# Designing a nanobody against a TolC family protein

How do you bind a surface where greasy side chains lie among charged ones? Covering the hydrophobic groups is favorable, but every polar group that loses its water needs a new partner. That is the problem posed by our site on a TolC family protein from Rhodocytophaga, and our binder is a nanobody.

Here is the target: MPPSLKSFINSCLFLCLFIVQACTSDVEETQVLEAAQAYARQNSDIAVNIQAESILEDYARVKVTPKNPGEADEALMYLKKVKGRWEGISLGTGFSPEDYEKLGIPEKIR

Here is the starting nanobody: DVQLQESGGGLVQAGGSLRLSCAASGSISSFKTVGWWRQAPGKEREFVARIIGPFLTNLADSVKGRFTISIDSAENTLALQMNRLKPEDTAVYYCFAKGSSEYWGQGTQVTVSS

Modelled complex:
Amino acid sequence: MPPSLKSFINSCLFLCLFIVQACTSDVEETQVLEAAQAYARQNSDIAVNIQAESILEDYARVKVTPKNPGEADEALMYLKKVKGRWEGISLGTGFSPEDYEKLGIPEKIR
Amino acid sequence: DVQLQESGGGLVQAGGSLRLSCAASGSISSFKTVGWWRQAPGKEREFVARIIGPFLTNLADSVKGRFTISIDSAENTLALQMNRLKPEDTAVYYCFAKGSSEYWGQGTQVTVSS
Repeated sequence: MPPSLKSFINSCLFLCLFIVQACTSDVEETQVLEAAQAYARQNSDIAVNIQAESILEDYARVKVTPKNPGEADEALMYLKKVKGRWEGISLGTGFSPEDYEKLGIPEKIR
Repeated sequence: DVQLQESGGGLVQAGGSLRLSCAASGSISSFKTVGWWRQAPGKEREFVARIIGPFLTNLADSVKGRFTISIDSAENTLALQMNRLKPEDTAVYYCFAKGSSEYWGQGTQVTVSS
């Protein structure tokens, strides 16, 4: 096993390559990914890759792609931090300006 | 006992846009599948878009690049954004949800004039 011992954190560290941040950034991304998986796990047998694309203030965007191409189209999931916990608030293949405004999504992560 | 109600249908010229919404009496994100089907006069009901849930999506080839599907968990609604509409998109559009049972809305008419 490599020195980074905690395999559960490796994907979060990999995703942080685009954001040079302290250890608190790694924790936030891990919490976002855990919430995205919880939002997803209830009803799916299909294997996916989940990638945190942006975390800004109390909002996050996650990309969901099928591991086997052709099983589904890729989707975006938005999450919001509510009372210290990340919760999925929307999933779709695309969002209108009206959707973004209604959900409160910051322009930088649209 | 889940009730689904579509809204947003109407008449629009080719090239235009419409947004359909489906409100549900139960939690829409708890279903295994939610989506949209349509039926044109004299044709069988056909698949348009679905979210297999809650994170996989499918769009029919005929609507890819023109339609998008999304869920708003707080509002408990399913949406279909239809852009660059064509006369062949004219149909009654049905919201559906599947868990242990299947539920269908009453449908909303979309008419695209040339």

All structures and binding outcomes here are computed by a model, not measured. Residues are numbered sequentially along each chain, without an antibody numbering scheme, and substitutions are always in the binder. Each design is made from the best design so far and compared with it. At the outset that is the starting nanobody, which the model cannot place reliably on the target.

(1) We begin with P54A+L59P, both in the binding loop CDR2, where the old residues have no contacts we can trust. The modelled interface deteriorates, and the nanobody's placement remains uncertain. Moving a proline changes where the backbone is constrained, but we have no contacts to explain this result.

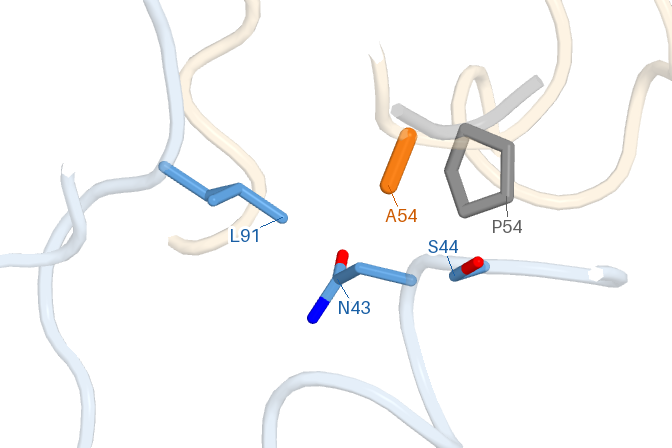
P54A near target N43, S44 and L91, with the old binder laid onto the new pose; in close-ups the old side chain is gray, the new one orange and target residues blue. In every panel, a dashed line is a polar contact in that particular model; the discussion ignores those that don't recur across predictions.

(2) L56R+T57R puts long, positively charged side chains at adjacent CDR2 positions, again with no known partners. Here the modelled interface deteriorates, and no dependable binding mode emerges. Neighboring charges may be costly to bury, though that is only a chemical guess.

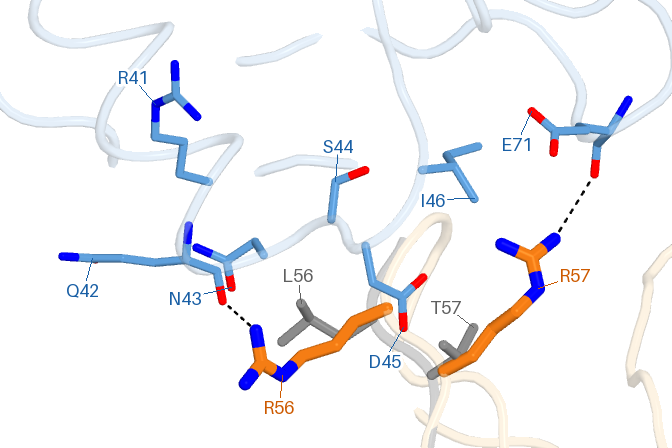
L56R+T57R with target R41 through I46 and E71, the old binder laid onto the new pose.

(3) I51W+G53N enlarges an isoleucine and a glycine in CDR2, whose contacts are likewise undefined. The modelled interface deteriorates, so we keep the starting sequence. With the variant also unplaced, we cannot tell whether bulk or lost flexibility matters.

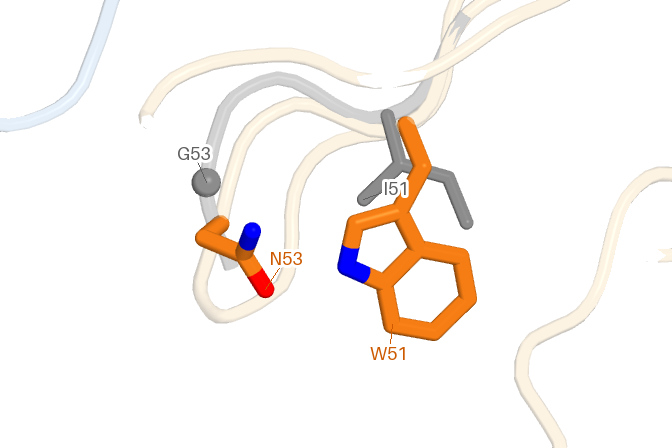
I51W+G53N, the old binder laid onto the new pose, with no target residue close enough to draw.

(4) F55V+T57V replaces an aromatic ring and a small polar side chain in CDR2, neither with established contacts. The modelled interface improves, and we carry both substitutions forward. The nanobody now has a defined position: V55 rests against target Y39, A40, V64 and L91, while V57 lies against target T93 and hydrogen-bonds, backbone to backbone, with target D73. Compact hydrophobic side chains plausibly help the loop settle, although we cannot divide the credit between them.

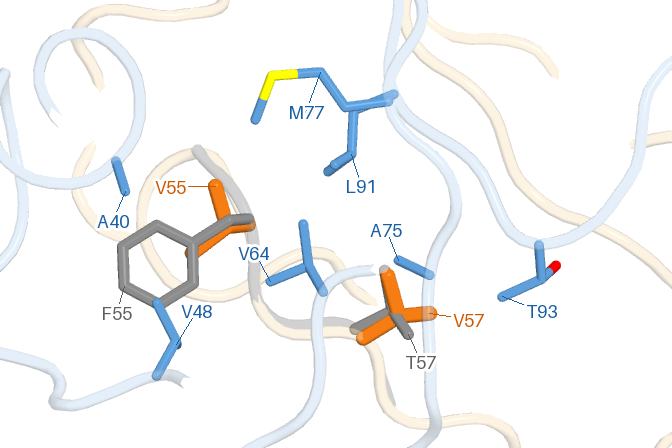
F55V+T57V among target residues including A40, V64, L91 and T93.

(5) Next is S29N+N58T. S29, in CDR1, grazes target Y39 and N43, and N58, in CDR2, hydrogen-bonds to the backbone of target E71. The modelled interface improves greatly, making this the best design so far. N29 leans on target Y39, and its backbone bonds to target R41. T58 gives up the old hydrogen bond and only brushes target E71, A72 and D73. The gain could come from closer CDR1 contact or from the branched threonine favoring an extended CDR2 backbone.

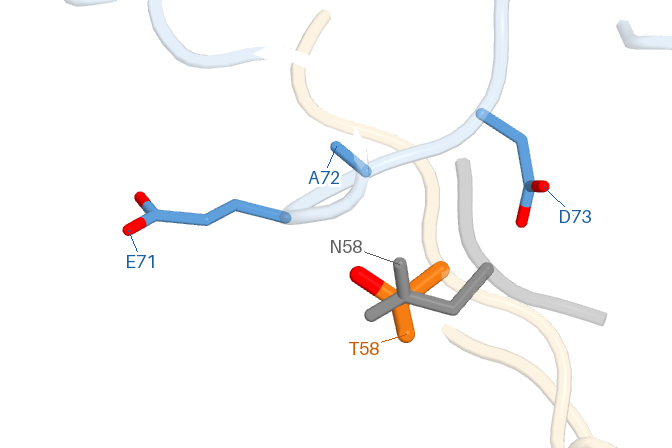
N58T beside target E71, A72 and D73.

(6) N29S+P54G restores the serine and removes a proline ring. N29 has been contacting target Y39 and R41, while P54 sits against target A40 and R41. The modelled interface improves, and both substitutions stay. S29 retains the backbone hydrogen bond to target R41, and G54 makes only light contact with target Y39, R41 and L91. Since there is less packing at these positions, I suspect that glycine lets CDR2 turn more comfortably, but the pair does not isolate that effect.

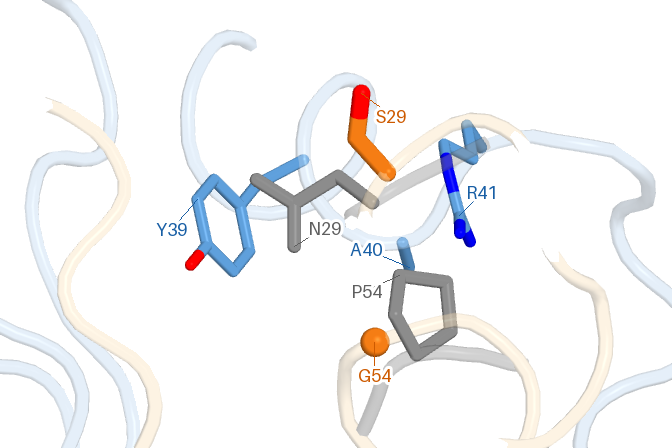
N29S+P54G with target Y39, A40 and R41.

(7) V55F+V57T returns both valines to their starting identities. V55 currently nestles among target A40, I46 and L91; V57 touches target T93 and pairs with the backbone of target D73. The modelled interface deteriorates sharply. F55 reaches toward target V48, I50, V64 and M77, among others, and T57 adds a hydrogen bond to the D73 backbone. Meanwhile, binder S29 and F31 lose their bonds to target R41, and binder E75 loses its salt bridge to target K102. Accommodating the ring may shift the whole nanobody, so richer local contacts can mislead.

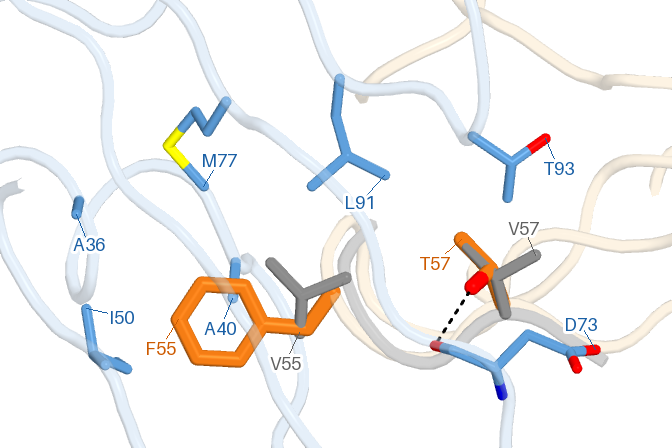
V55F+V57T with target residues including A40, I50, D73, M77 and T93.

(8) In G53P+V55F, the old glycine skims target Y39, A40, R41 and I46, and the valine occupies the target's A40, I46 and L91 patch. We see a large deterioration in the modelled interface. P53 just reaches target Y39, while F55 meets target A40, S44, I46 and V48. New contacts appear with target A75 and F95, but the CDR1 bonds to target R41 and the salt bridge to target K102 disappear. A stiffer, bulkier loop probably seats differently.

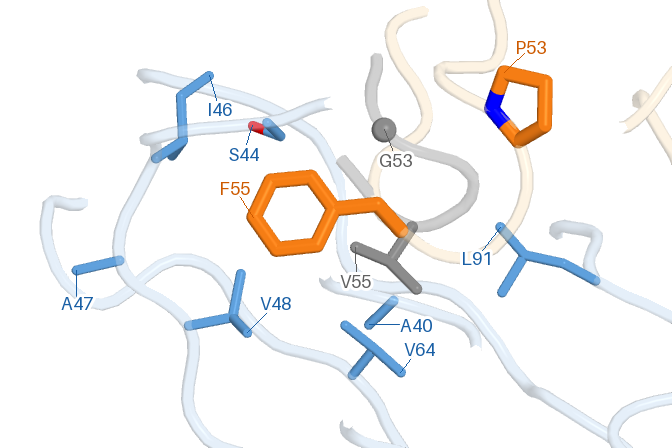
G53P+V55F with target residues including A40, S44, I46 and V48.

(9) Consider G54I+L59Y. G54 lightly touches target Y39, R41 and L91, while L59 lies against target D73 and bonds to it through its own backbone. The modelled interface deteriorates severely, and the nanobody no longer has a reliable placement. Isoleucine might crowd the turn, or tyrosine might fit poorly beside target D73; there are no trustworthy new contacts to decide between them.

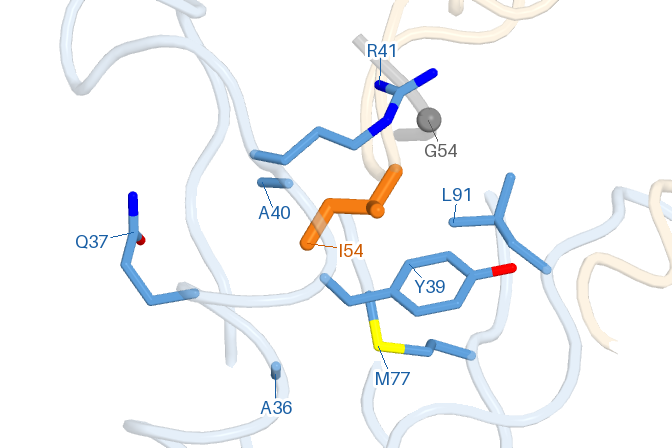
G54I laid onto the earlier design's pose, near target residues including Y39, A40, R41 and L91.

(10) S29L+T58S alters the serine whose backbone bonds to target R41 and the threonine that brushes target E71, A72 and D73. The modelled interface is essentially unchanged, so design 6 remains the best design so far. L29 rests on target Y39, and S58 keeps the same faint contacts. Binder positions 29 and 31 both lose their hydrogen bonds to target R41, suggesting that those bonds are dispensable or that leucine packing compensates.

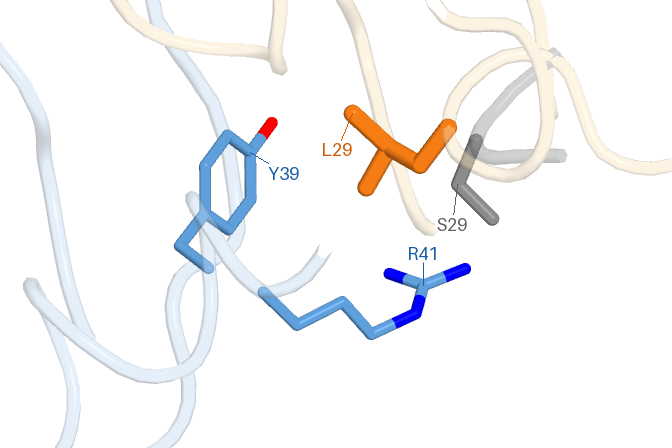
S29L beside target Y39 and R41.

(11) S29Q+S30Y enlarges neighboring CDR1 serines, the first hydrogen-bonded to target R41 and the second only grazing it. The modelled interface holds steady, and neither substitution is kept. Q29 makes glancing contact with target Y39, as Y30 does with target R41. These positions seem to lie at the rim, where larger side chains find room but little to grip.

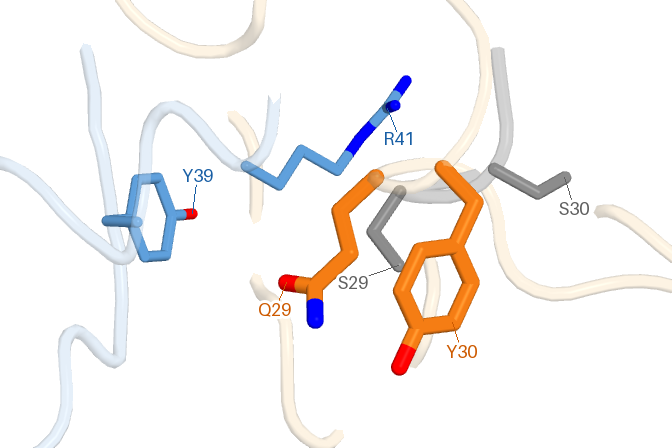
S29Q+S30Y beside target Y39 and R41.

(12) G54P+V57T replaces the glycine near target Y39, R41 and L91, together with the valine that meets target D73 and T93. The modelled interface deteriorates markedly. P54 presses against target Y39, A40 and Q42, and T57 keeps the valine's contacts while adding a bond to the target D73 backbone. However, binder V55 loses target I46, and binder F31 loses its bond to target R41. Proline may reshape the turn, and threonine's hydroxyl may cost more to bury than its bond repays.

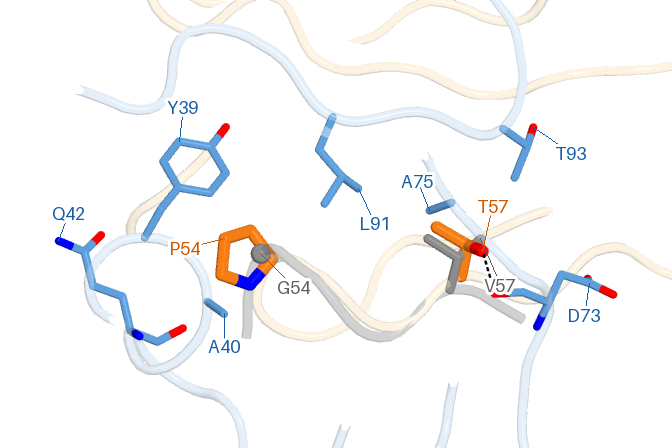
G54P+V57T with target residues including Y39, A40, Q42, D73 and T93.

(13) Now take S30W+L59N. S30 is in marginal contact with target R41, and L59 holds target D73 through packing and a backbone hydrogen bond. The result is a steep deterioration of the modelled interface. W30 finds no consistent partner, and N59 bonds to target D73 through its side chain, replacing the leucine's interactions. Binder T58 settles against target A72, while the salt bridge to target K102 breaks. Since position 30 tolerated tyrosine, losing the leucine is the likelier cause, though tryptophan may contribute.

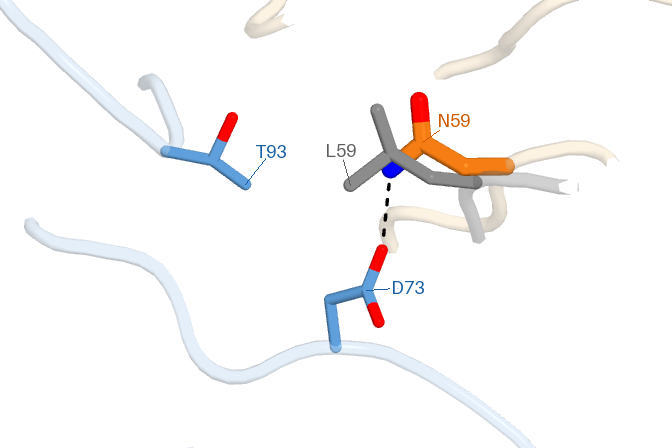
L59N beside target D73 and T93.

(14) G53F+V57T puts a ring on the glycine that skims target Y39, A40, R41 and I46, and makes the valine beside target D73 and T93 polar. The modelled interface deteriorates substantially. F53 lies against target R41 and N43, and T57 again adds its bond to the target D73 backbone. Binder V55 gains target V48, but binder F31 loses its bond to target R41, and binder E75 stops packing against target K102. The ring may displace the loop, although every design containing V57T has fared badly.

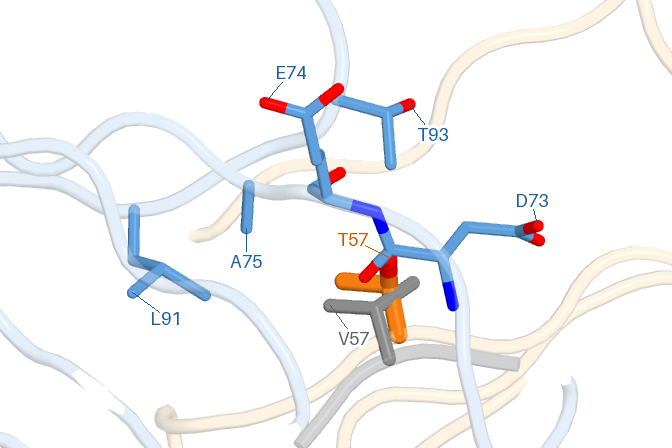
V57T with target D73, E74, A75, L91 and T93.

(15) S29D+L59I changes residues whose backbones bond to target R41 and D73, respectively; the leucine also rests against that aspartate. There is no appreciable change in the modelled interface, and we stay with design 6. Both backbone bonds survive, and I59 contacts target D73 and T93, so isoleucine appears to be a reasonable stand-in. Binder E75 loses its packing and salt bridge with target K102, which cautions us against blaming earlier setbacks on that bridge alone.

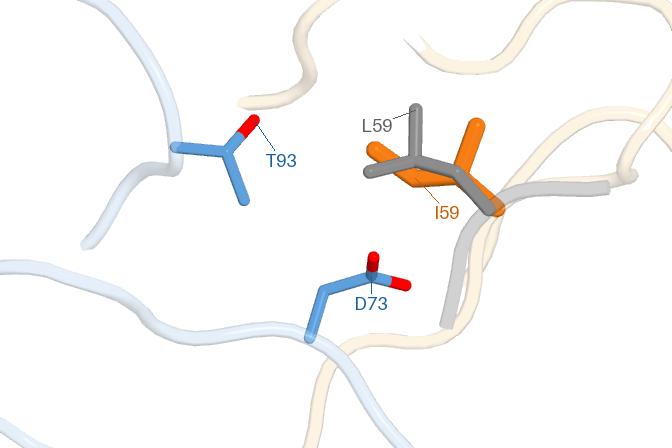
L59I beside target D73 and T93.

(16) In K32H+V55K, the old CDR1 lysine just reaches target N43, and the valine sits among target A40, I46 and L91. The modelled interface deteriorates drastically, leaving no credible binding mode. A likely reason is the cost of putting a charged lysine into a hydrophobic patch, though the histidine's effect cannot be separated out.

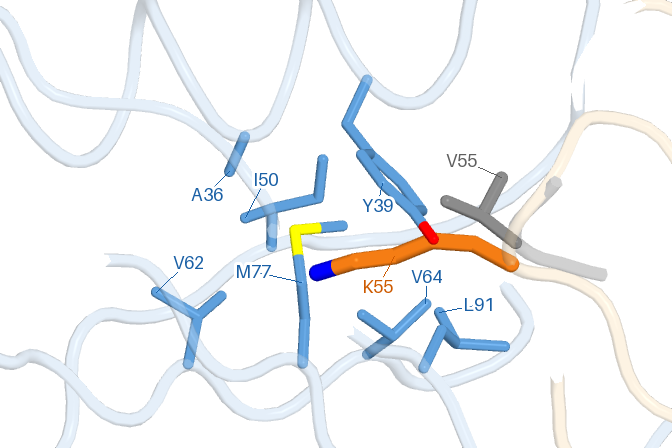
V55K laid onto the earlier design's pose, among target residues including Y39, I50, V64, M77 and L91.

(17) G53L+V57N replaces the glycine lying close to target Y39, A40, R41 and I46, and the valine that meets target T93 and pairs with target D73. The modelled interface deteriorates by a wide margin, and the nanobody's position becomes uncertain. Leucine may crowd the turn, and asparagine favors an extended strand less than valine does, but no dependable contacts confirm either idea.

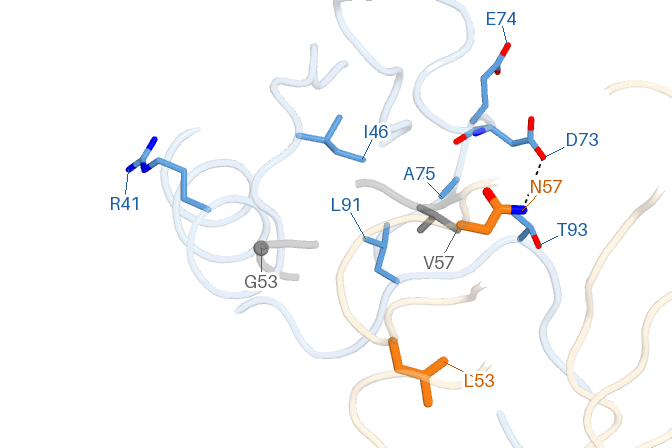
G53L+V57N with target residues including R41, I46, D73 and T93.

(18) K32T+L59Y shortens the lysine that grazes target N43 and puts an aromatic ring in place of the leucine against target D73. A major deterioration of the modelled interface follows, with no reliable placement. Both designs containing Y59 end this way, which casts suspicion on the tyrosine. Yet so do both designs that replace K32, so the cause stays open.

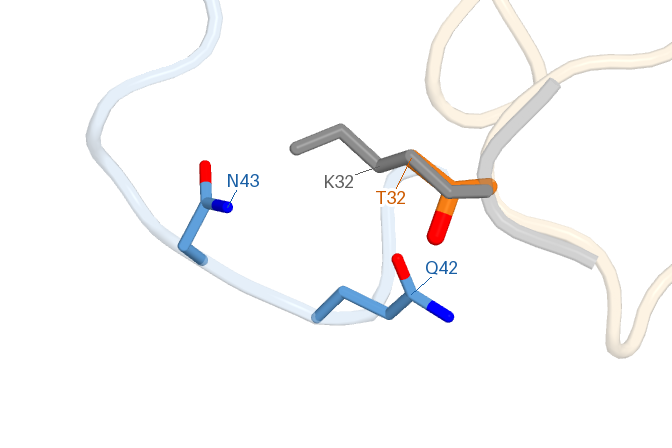
K32T laid onto the earlier design's pose, near target Q42 and N43.

(19) V55F+T58N changes the valine against target A40, I46 and L91, and the threonine lightly touching target E71, A72 and D73. The modelled interface deteriorates, though less than in the other V55F designs. F55 contacts target A40, V48, I50, V64 and M77, N58 regains its bond to the target E71 backbone, and binder I71 gains contact with target L91. The ring gives up the valine's contacts with target I46 and L91, perhaps seating the loop less favorably.

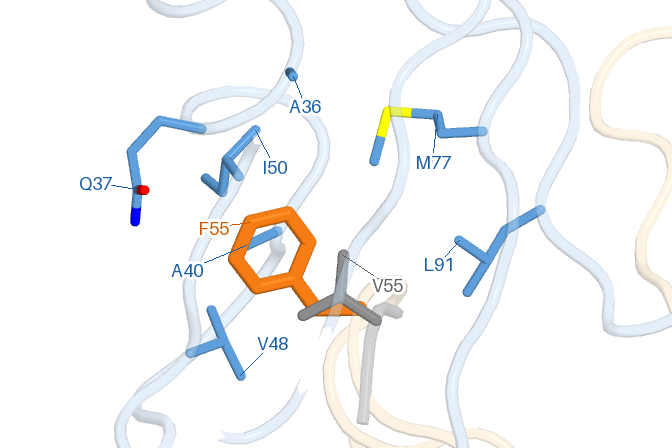
V55F among target residues including A40, V48, I50, M77 and L91.

The best design overall is design 6, whose modelled interface is greatly improved over the start and is predicted with confidence. It carries P54G+F55V+T57V+N58T, with position 29 back at serine.

Here is its sequence: DVQLQESGGGLVQAGGSLRLSCAASGSISSFKTVGWWRQAPGKEREFVARIIGGVLVTLADSVKGRFTISIDSAENTLALQMNRLKPEDTAVYYCFAKGSSEYWGQGTQVTVSS

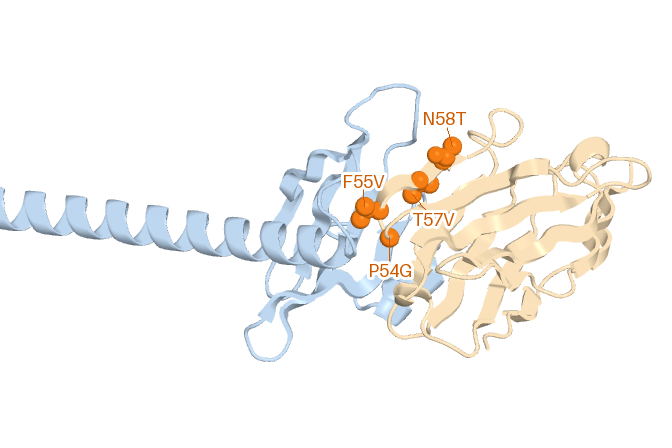
The whole final complex, with the target pale blue, the binder pale orange and the side chains that differ from the start as orange spheres.

So what does this target want from a binder? The predictions favor a compact, largely hydrophobic CDR2. Binder V55 covers target A40, I46 and L91, supported by binder I51 against target L91 and binder L56 against target V48 and A72. Valine at 57 and leucine or isoleucine at 59 combine packing with backbone hydrogen bonds to target D73. Glycines at 53 and 54 and threonine at 58 are favored despite little direct contact, possibly for the loop shape they allow.

The predictions also give the unchanged framework a substantial role. Binder I69, I71 and S73 pair backbone to backbone with target T93, L91 and I89, while binder R19, K64 and E75 form salt bridges with target D99, D73 and K102, respectively. CDR1 reaches target R41 through its backbone, and position 29 accepts varied side chains.

Because the substitutions came in pairs, the warnings are inferences. The predictions favor avoiding bulk or proline at binder positions 53 and 54, phenylalanine or lysine at 55, polar residues at 57, tyrosine or asparagine at 59, and possibly any replacement of K32. At this site, they favor a loop that fits as a whole over an extra hydrogen bond or a larger ring.